User: The target is the 14.7 kDa ribonuclease H-like protein from Nicotiana.

Target sequence: MEQFTPPLKVTKVLWEMPPQGWIKVNCDGASRGNPGRSSIGYTLRDDEGNINYACGMLIHETTNNEAEALAIVEELKYCEAKGFAQVILQTDSLLLNNAIEGIWAVSWVIAEYVDEIAKAMSRIHVKLSHIMREGNCRPSSESST

Starting minibinder: PPLLVFEHDFTSEKEVSIMFEIVRLLAGIPESERERVIDEQLEILKKEGDYQAYNAVLRAKNQ

Here is the predicted structure of the unmutated complex.
């Protein structure tokens, strides 16, 4: 059965500029089927609102949570390599926000990513910010228990 | 490690948004279908006269 591919949707994003001297990073990870075909992406913006860098990656099959964690690892590696000392990290993952803050226990796989992130944050002044999921309408497999 | 990386020095929010939509679209389909789907998107954008988006998609295809 042949399916017609729908047109791409370009989402207009209202973006708040970062404070002077800060780089603001918006990141996202996605998995089809969770686990399944996965991708990550991130965008860096400077304090004048200019796009400094953007990266999108097709990655191996994994889960939404792992993809989102990998997105954070990759963007912080980029920030460190470029010498950005002050970073606002935006994520739409409540699980990762709370795992990085030490509020939630996570699986050992996610814990490995969180440790990597914490090491990067010891070398970069990172402010973590959780935002609403506007580009990813699928909720993660979170438990409210 | 990543299997395939798309990156570009983008100058606009629209170009970045299009790149992310392409990456998400391609991740959701078999590799054998990716070129066909990209070509369909290019045709749609050309018909709409959205040449900024068309050029962004074309650059991503050629990486």
């Amino acid at each position: 059965m042949e399916q017609f591919t729908p047109p791409l949707k370009v989402t207009k994003v209202l973006w708040e500029m970062p404070p002077q001297g800060w780089i603001k990073v918006n990141c996202d990870g996605a998995s089809r089927g969770n686990p399944g075909r996965s991708s990550i992406g991130y965008t860096l913006r400077d304090d004048e609102g200019n796009i400094n860098y953007a990266c999108g990656m097709l990655i191996h099959e994994t889960t939404n949570n792992e993809a989102e964690a990998l997105a954070i690892v990759e963007e912080l590696k980029y920030c460190e390599a470029k010498g950005f000392a002050q970073v606002i990290l935006q994520t739409d993952s409540l699980l990762l926000n709370n795992a990085i803050e030490g509020i939630w226990a996570v699986s050992w796989v996610i814990a490995e990513y969180v440790d990597e992130i914490a090491k990067a944050m010891s070398r970069i002044h990172v402010k973590l910010s959780h935002i609403m999921r506007e580009g990813n309408c699928r909720p993660s497999s979170e438990s409210s228990t | 490690p990543p299997l395939l990386v798309f990156e570009h020095d983008f100058t606009s929010e629209k170009e970045v948004s299009i790149m992310f939509e392409i990456v998400r679209l391609l991740a959701g389909i078999p590799e054998s279908e990716r070129e066909r789907v990209i070509d369909e998107q290019l045709e749609i954008l050309k018909k709409e006269g959205d040449y900024q988006a068309y050029n962004a998609v074309l650059r991503a295809k050629n990486q």

Expert: Every structure and effect described here is computed rather than measured, with outcomes reflecting how a prediction model rates the interface.

User: What does F6M/V16A do to the binder?

Expert: Binder F6, on the strand, makes a backbone hydrogen bond with target G56, while V16, on the first helix, rests against target I51 and A54. Predicted affinity is about unchanged, so the starting design stays the running best. M6 keeps the bond, which needs no particular side chain. A16 only grazes target A54, but binder F20 now reaches target T43, perhaps offsetting the lost packing.

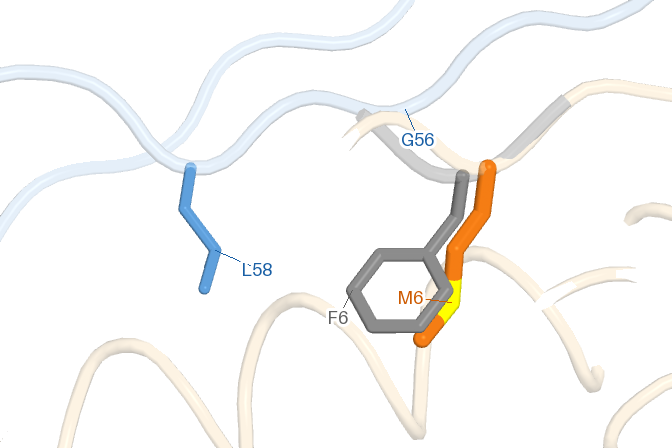
F6M beside target G56 and L58, with the old side chain gray, the new one orange and target residues blue. These views use one predicted model apiece and draw its polar contacts as dashes; the text goes by what most predictions agree on, which may be fewer bonds.

User: And F6E/R36K?

Expert: Binder F6 pairs with target G56; R36, on the second helix, has no steady target contact. The modelled interface deteriorates. The binder can no longer be placed reliably, so any reason is tentative, but a charge beside the paired strands may be costly to bury.

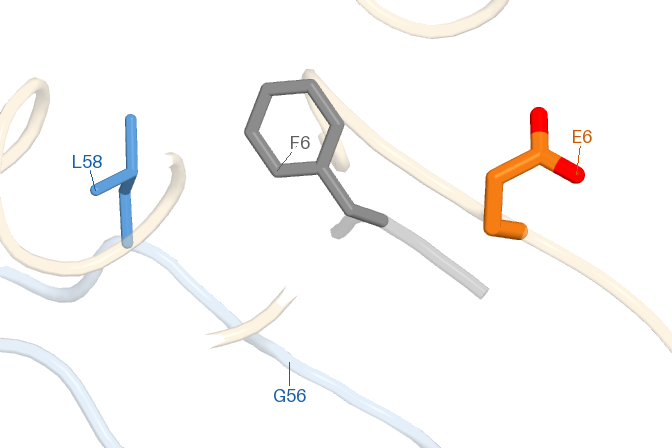
F6E, overlaid on the earlier pose, near target G56 and L58.

User: What about L4D/L26T?

Expert: Both binder leucines lie against target L58, L4 from the strand and L26 from the first helix, and L4 also bonds to its backbone. The result is a predicted loss, with no dependable pose. Shorter, polar side chains probably cover that leucine poorly, though neither replacement can be blamed alone.

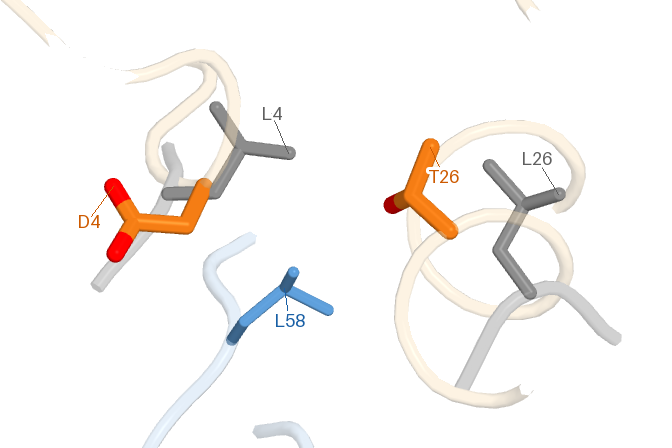
L4D/L26T around target L58.

User: How does I18Q/L26R fare?

Expert: On the binder's first helix, I18 has no regular partner and L26 touches target L58. Predicted affinity decreases. The new contacts are uncertain, but arginine, like threonine, may be too polar a neighbor for that leucine.

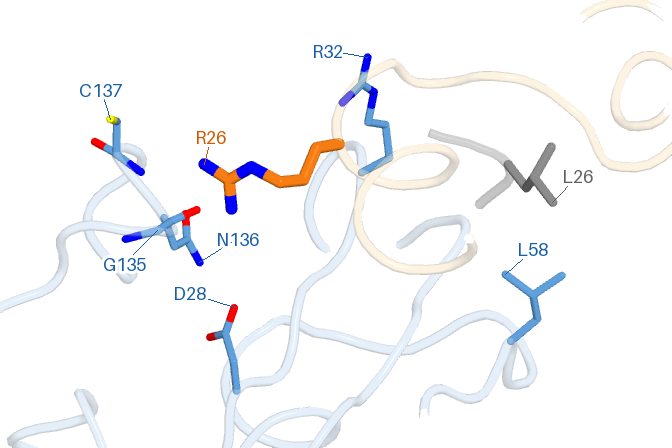
L26R, overlaid on the earlier pose, near target D28, R32 and L58.

User: What happens with L4S/V23M?

Expert: Binder L4 bonds to and leans on target L58, while V23, on the first helix, sits over target G56. There is no clear predicted gain or loss, and neither replacement is kept. The variant has no reliable pose, making this weak evidence that either position is tolerant.

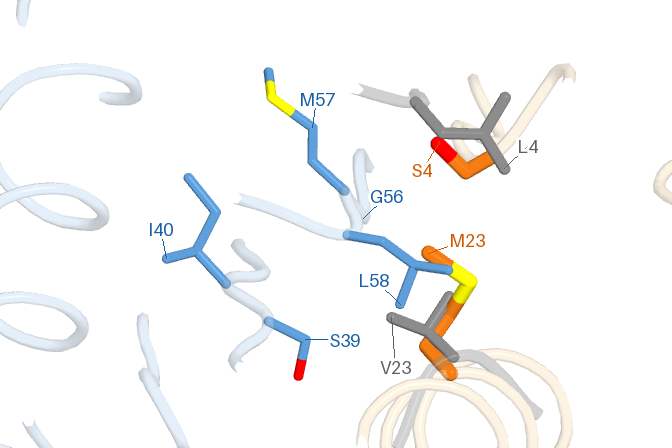
L4S/V23M near target S39, G56 and L58.

User: And the trial with F6I/Q41F?

Expert: Binder F6 bonds to target G56, whereas Q41, on the second helix, makes no lasting contact. The modelled interface deteriorates, and the binder's placement becomes uncertain. Isoleucine generally suits strands, so the cause might be the missing ring at position 6 or the added one at 41.

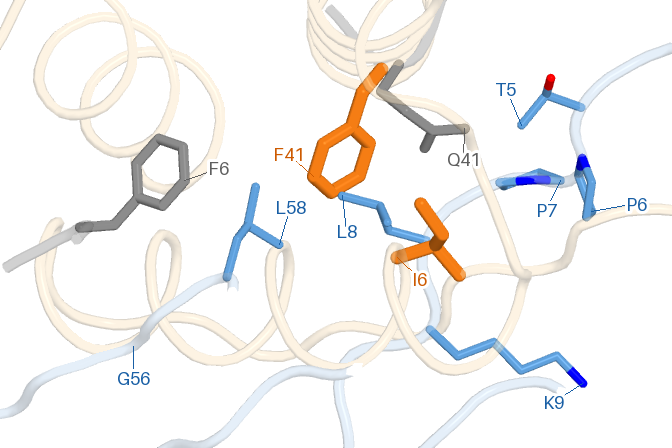
F6I/Q41F, overlaid on the earlier pose, with target T5 through K9, G56 and L58.

User: What does E7R/I18M do?

Expert: Binder E7, on the strand, hydrogen-bonds to target Y53 and lies against it; I18 has no steady partner. Predicted affinity holds roughly level, leaving the running best in place. The pose changes, however: R7 makes backbone bonds with target G56 and L58 and touches M57, while M18 meets target R32, S38 and S39. This looks like an alternative arrangement of similar merit.

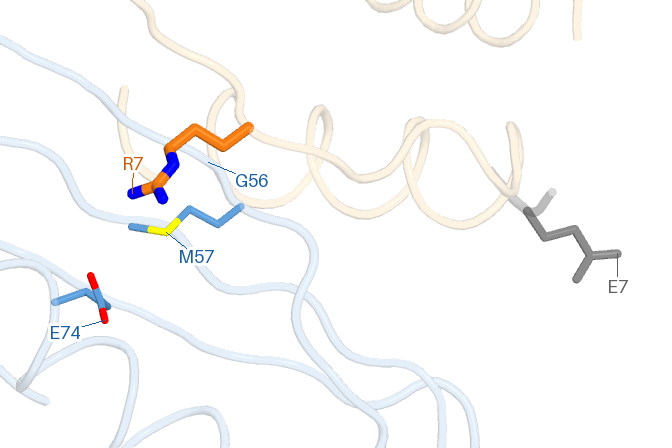
E7R, with the old binder overlaid on the new pose, near target G56, M57 and E74.

User: How about E7I/E21Q?

Expert: Binder E7 engages target Y53, and E21, on the first helix, has no consistent contact. This trial gives a predicted loss. No trustworthy pose emerges, but isoleucine's side chain cannot hydrogen-bond to the tyrosine, which may contribute.

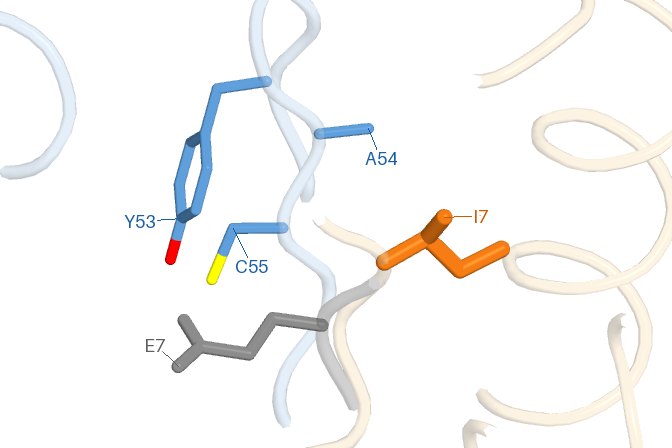
E7I beside target Y53, A54 and C55.

User: And I22F/L26F?

Expert: Of these two residues on the binder's first helix, only L26 steadily touches the target, at L58. Predicted affinity decreases, and the pose is unresolved. Both replacements stay hydrophobic, so the bulk or shape of the rings is a plausible problem.

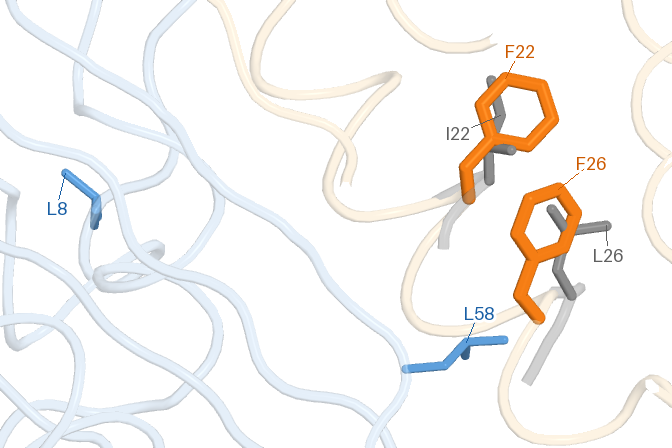
I22F/L26F with target L8 and L58.

User: What comes of E13Q/P30M?

Expert: Binder E13, on the first helix, forms a salt bridge with target R45 and contacts I51; the binder's loop residue P30 brushes target R37. The modelled interface deteriorates, leaving no clear placement. Glutamine lacks the charge for the bridge, and removing proline may loosen the loop. Either could be responsible.

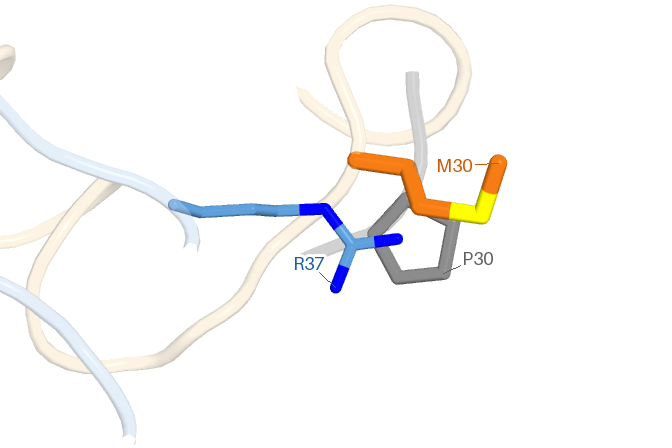
P30M, overlaid on the earlier pose, beside target R37.

User: What about E21K/I22F?

Expert: Neither residue, both on the binder's first helix, holds a steady target contact. The outcome is a predicted loss with an uncertain pose, which the contacts do not explain. I22F has now appeared in two unfavorable pairs, though never alone.

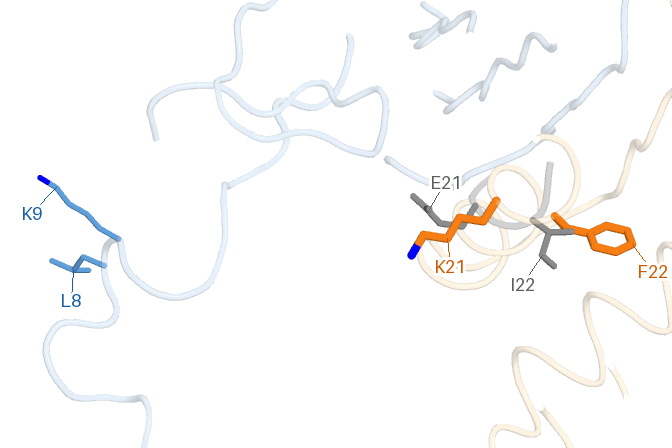
E21K/I22F near target L8 and K9.

User: How does P1I/R24M turn out?

Expert: P1, at the binder's tip, has no stable partner, while R24, on the first helix, forms a salt bridge with target D28. Predicted affinity barely moves, so the pair is not carried forward. I1 grazes target I59 and H60, and M24 settles against target A30. The bridge seems dispensable, at least with these contacts in its place.

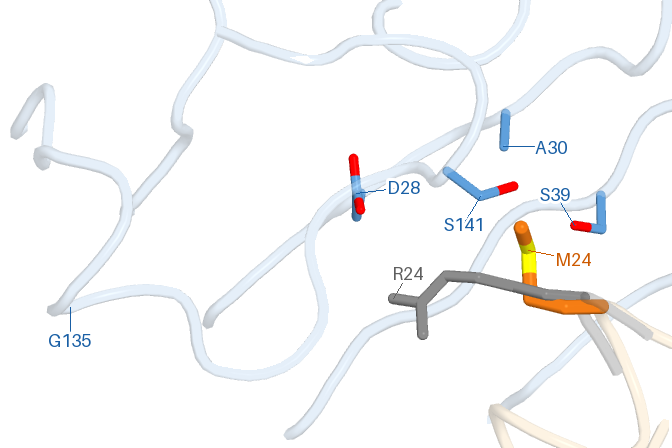
R24M near target D28, A30 and S39.

User: And F10I/P30Y?

Expert: Both sit in binder loops, with F10 lightly touching target I51 and A54, and P30 skimming target R37. The modelled interface deteriorates. With no reliable pose, one can only suggest that isoleucine reaches the nonpolar patch less well or that the loops change shape.

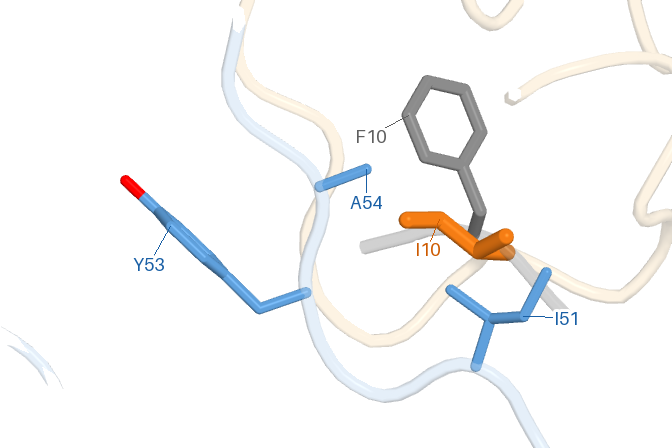
F10I beside target I51, Y53 and A54.

User: What does K14R/V16D do?

Expert: On the binder's first helix, K14 has no steady contact and V16 rests on target I51 and A54. Predicted affinity decreases, and the binder finds no convincing position. Aspartate is the likelier culprit, since it would press a charge against nonpolar side chains, but the pair does not isolate it.

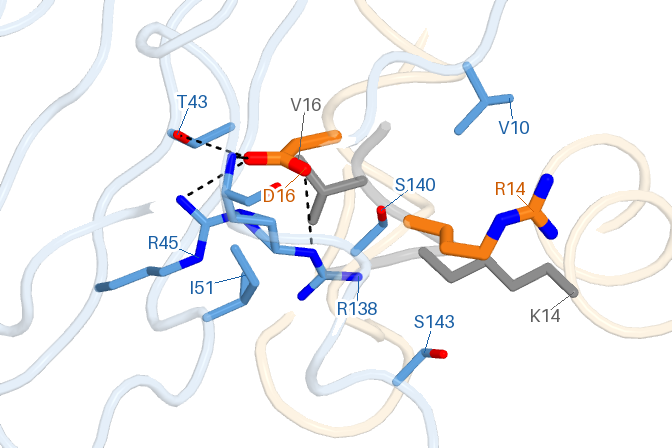
K14R/V16D near target T43, R45 and I51.

User: And F6I/V16Y?

Expert: Binder F6 pairs with target G56, and V16 faces target I51 and A54. A predicted loss follows, without a dependable pose. Tyrosine may crowd a site that accepts valine or alanine, although F6I was also part of an earlier loss.

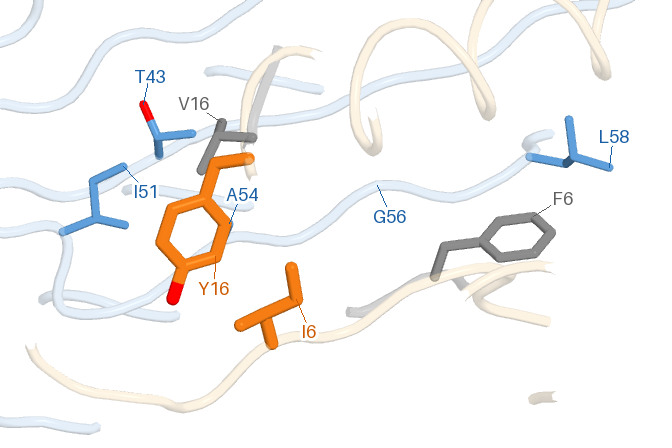
F6I/V16Y with target I51, A54 and G56.

User: How about E7L/A27I?

Expert: Binder E7 hydrogen-bonds to target Y53; A27, late in the first helix, just reaches target R37, S38, S39 and L58. The modelled interface deteriorates. The new contacts are unclear, but leucine gives up a polar group beside the tyrosine, and isoleucine may not fit the alanine's space.

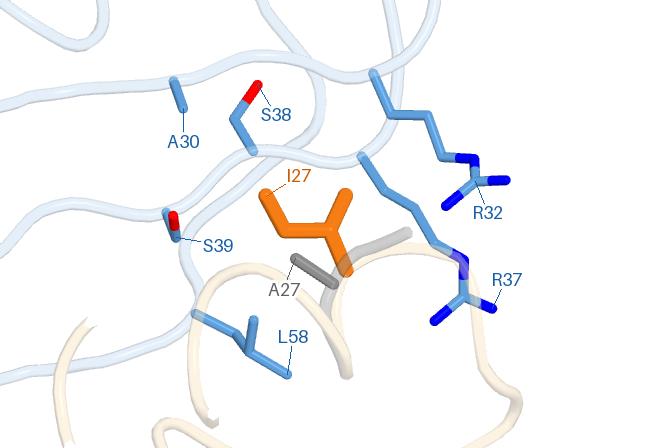
A27I among target R37, S38, S39 and L58.

User: What happens with V16A/I29Q?

Expert: Binder V16 lies against target I51 and A54, and I29, in a loop, grazes target R37. Predicted affinity increases greatly, and this becomes the running best. A16 and Q29 touch those same partners only lightly, but the pose shifts. Binder V5 gains a backbone bond with target G56 and packing against L58, binder L4 moves from target L58 to M57, and binder M19 leaves target A54 and C55.

A smaller residue at 16 may let the binder reseat itself. Yet V16A brought no gain alongside F6M, so neither replacement earns the credit alone.

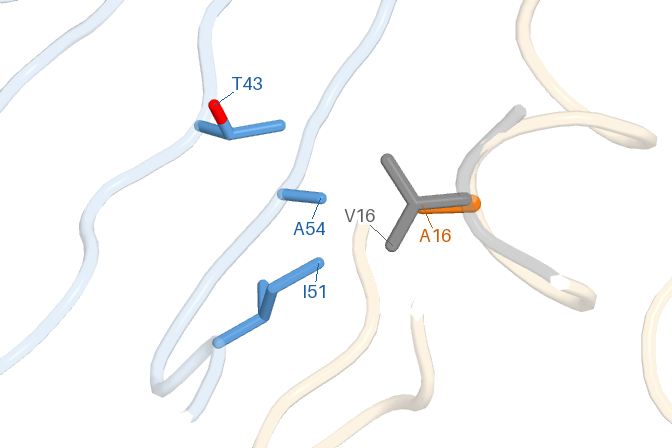
V16A beside target T43, I51 and A54.

User: On that background, what does D9E/T11R do?

Expert: Both lie in the loop after the binder's strand. D9 brushes target N52, Y53 and Y78, while T11 rests on target I51 and bonds to its backbone. The modelled interface deteriorates sharply, so the pair is dropped. No reliable pose remains; longer side chains may disturb the loop geometry that supports the backbone bond.

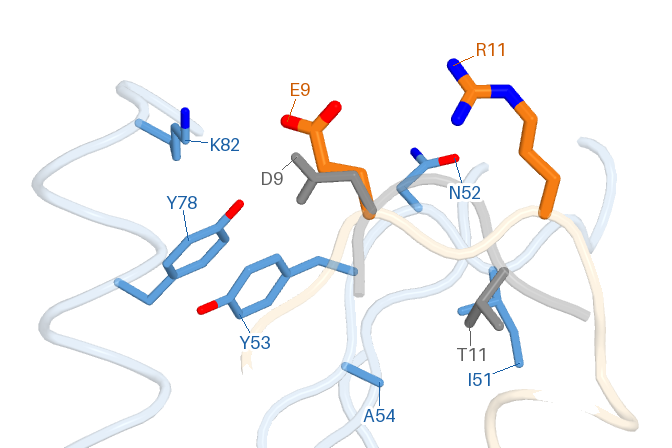
D9E/T11R near target I51, N52, Y53 and Y78.

User: And E35K/D50Y?

Expert: Binder E35, on the second helix, and D50, in a later loop, have no steady target contacts. The trial brings a large predicted gain and a new running best. K35 and Y50 make no steady contacts either, but the strand returns toward its starting arrangement. Binder L3 meets target I59, binder L4 leaves target M57 to bond with and lean on L58, and binder V5 releases target G56 and L58. Direct contacts do not explain the gain; an indirect effect through the binder's fold or charge is possible.

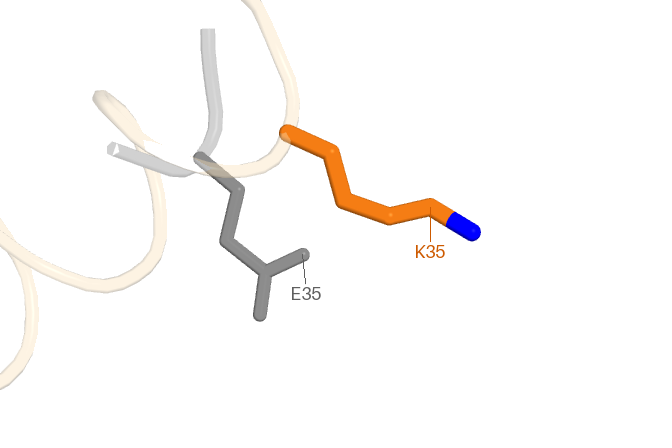
E35K, with no target residue close enough to be drawn.

User: Which design is best overall, and what does this target want from a binder?

Expert: The best carries V16A/I29Q/E35K/D50Y, with a confidently modelled interface and a large predicted gain over the start.

Final sequence: PPLLVFEHDFTSEKEASIMFEIVRLLAGQPESERKRVIDEQLEILKKEGYYQAYNAVLRAKNQ

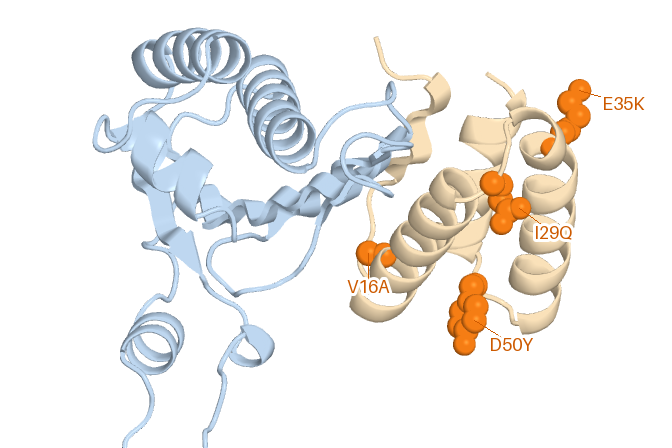
The final complex, with the target pale blue, the binder pale orange and side chains that differ from the start as orange spheres.

The predictions favor a binder strand paired with the target's strand, with backbone bonds from binder L3 and L4 to target L58, F6 to target G56, and H8 to target A54. Alongside, binder P2 and V5 cover target M57, and the polar E7 hydrogen-bonds to target Y53.

They also favor a hydrophobic helix face over the target's sheet. Binder M19 covers target A54 and C55, the aromatic F20 spreads across target G41, T43 and A54 through G56, and V23 sits over target G56. Binder L26 and R34 both meet target L58. At the other end, binder F10 covers target I51 and A54, and the acidic E13 pairs with target R45.

Because every replacement came in a pair, the cautions are inferences. The predictions favor keeping binder position 16 small and nonpolar, retaining leucine at 26 and glutamate at 7 and 13, and preserving the loop from 9 to 11. They disfavor acidic residues at 4, 6 and 16, and added bulk at 16, 22, 26 and 27.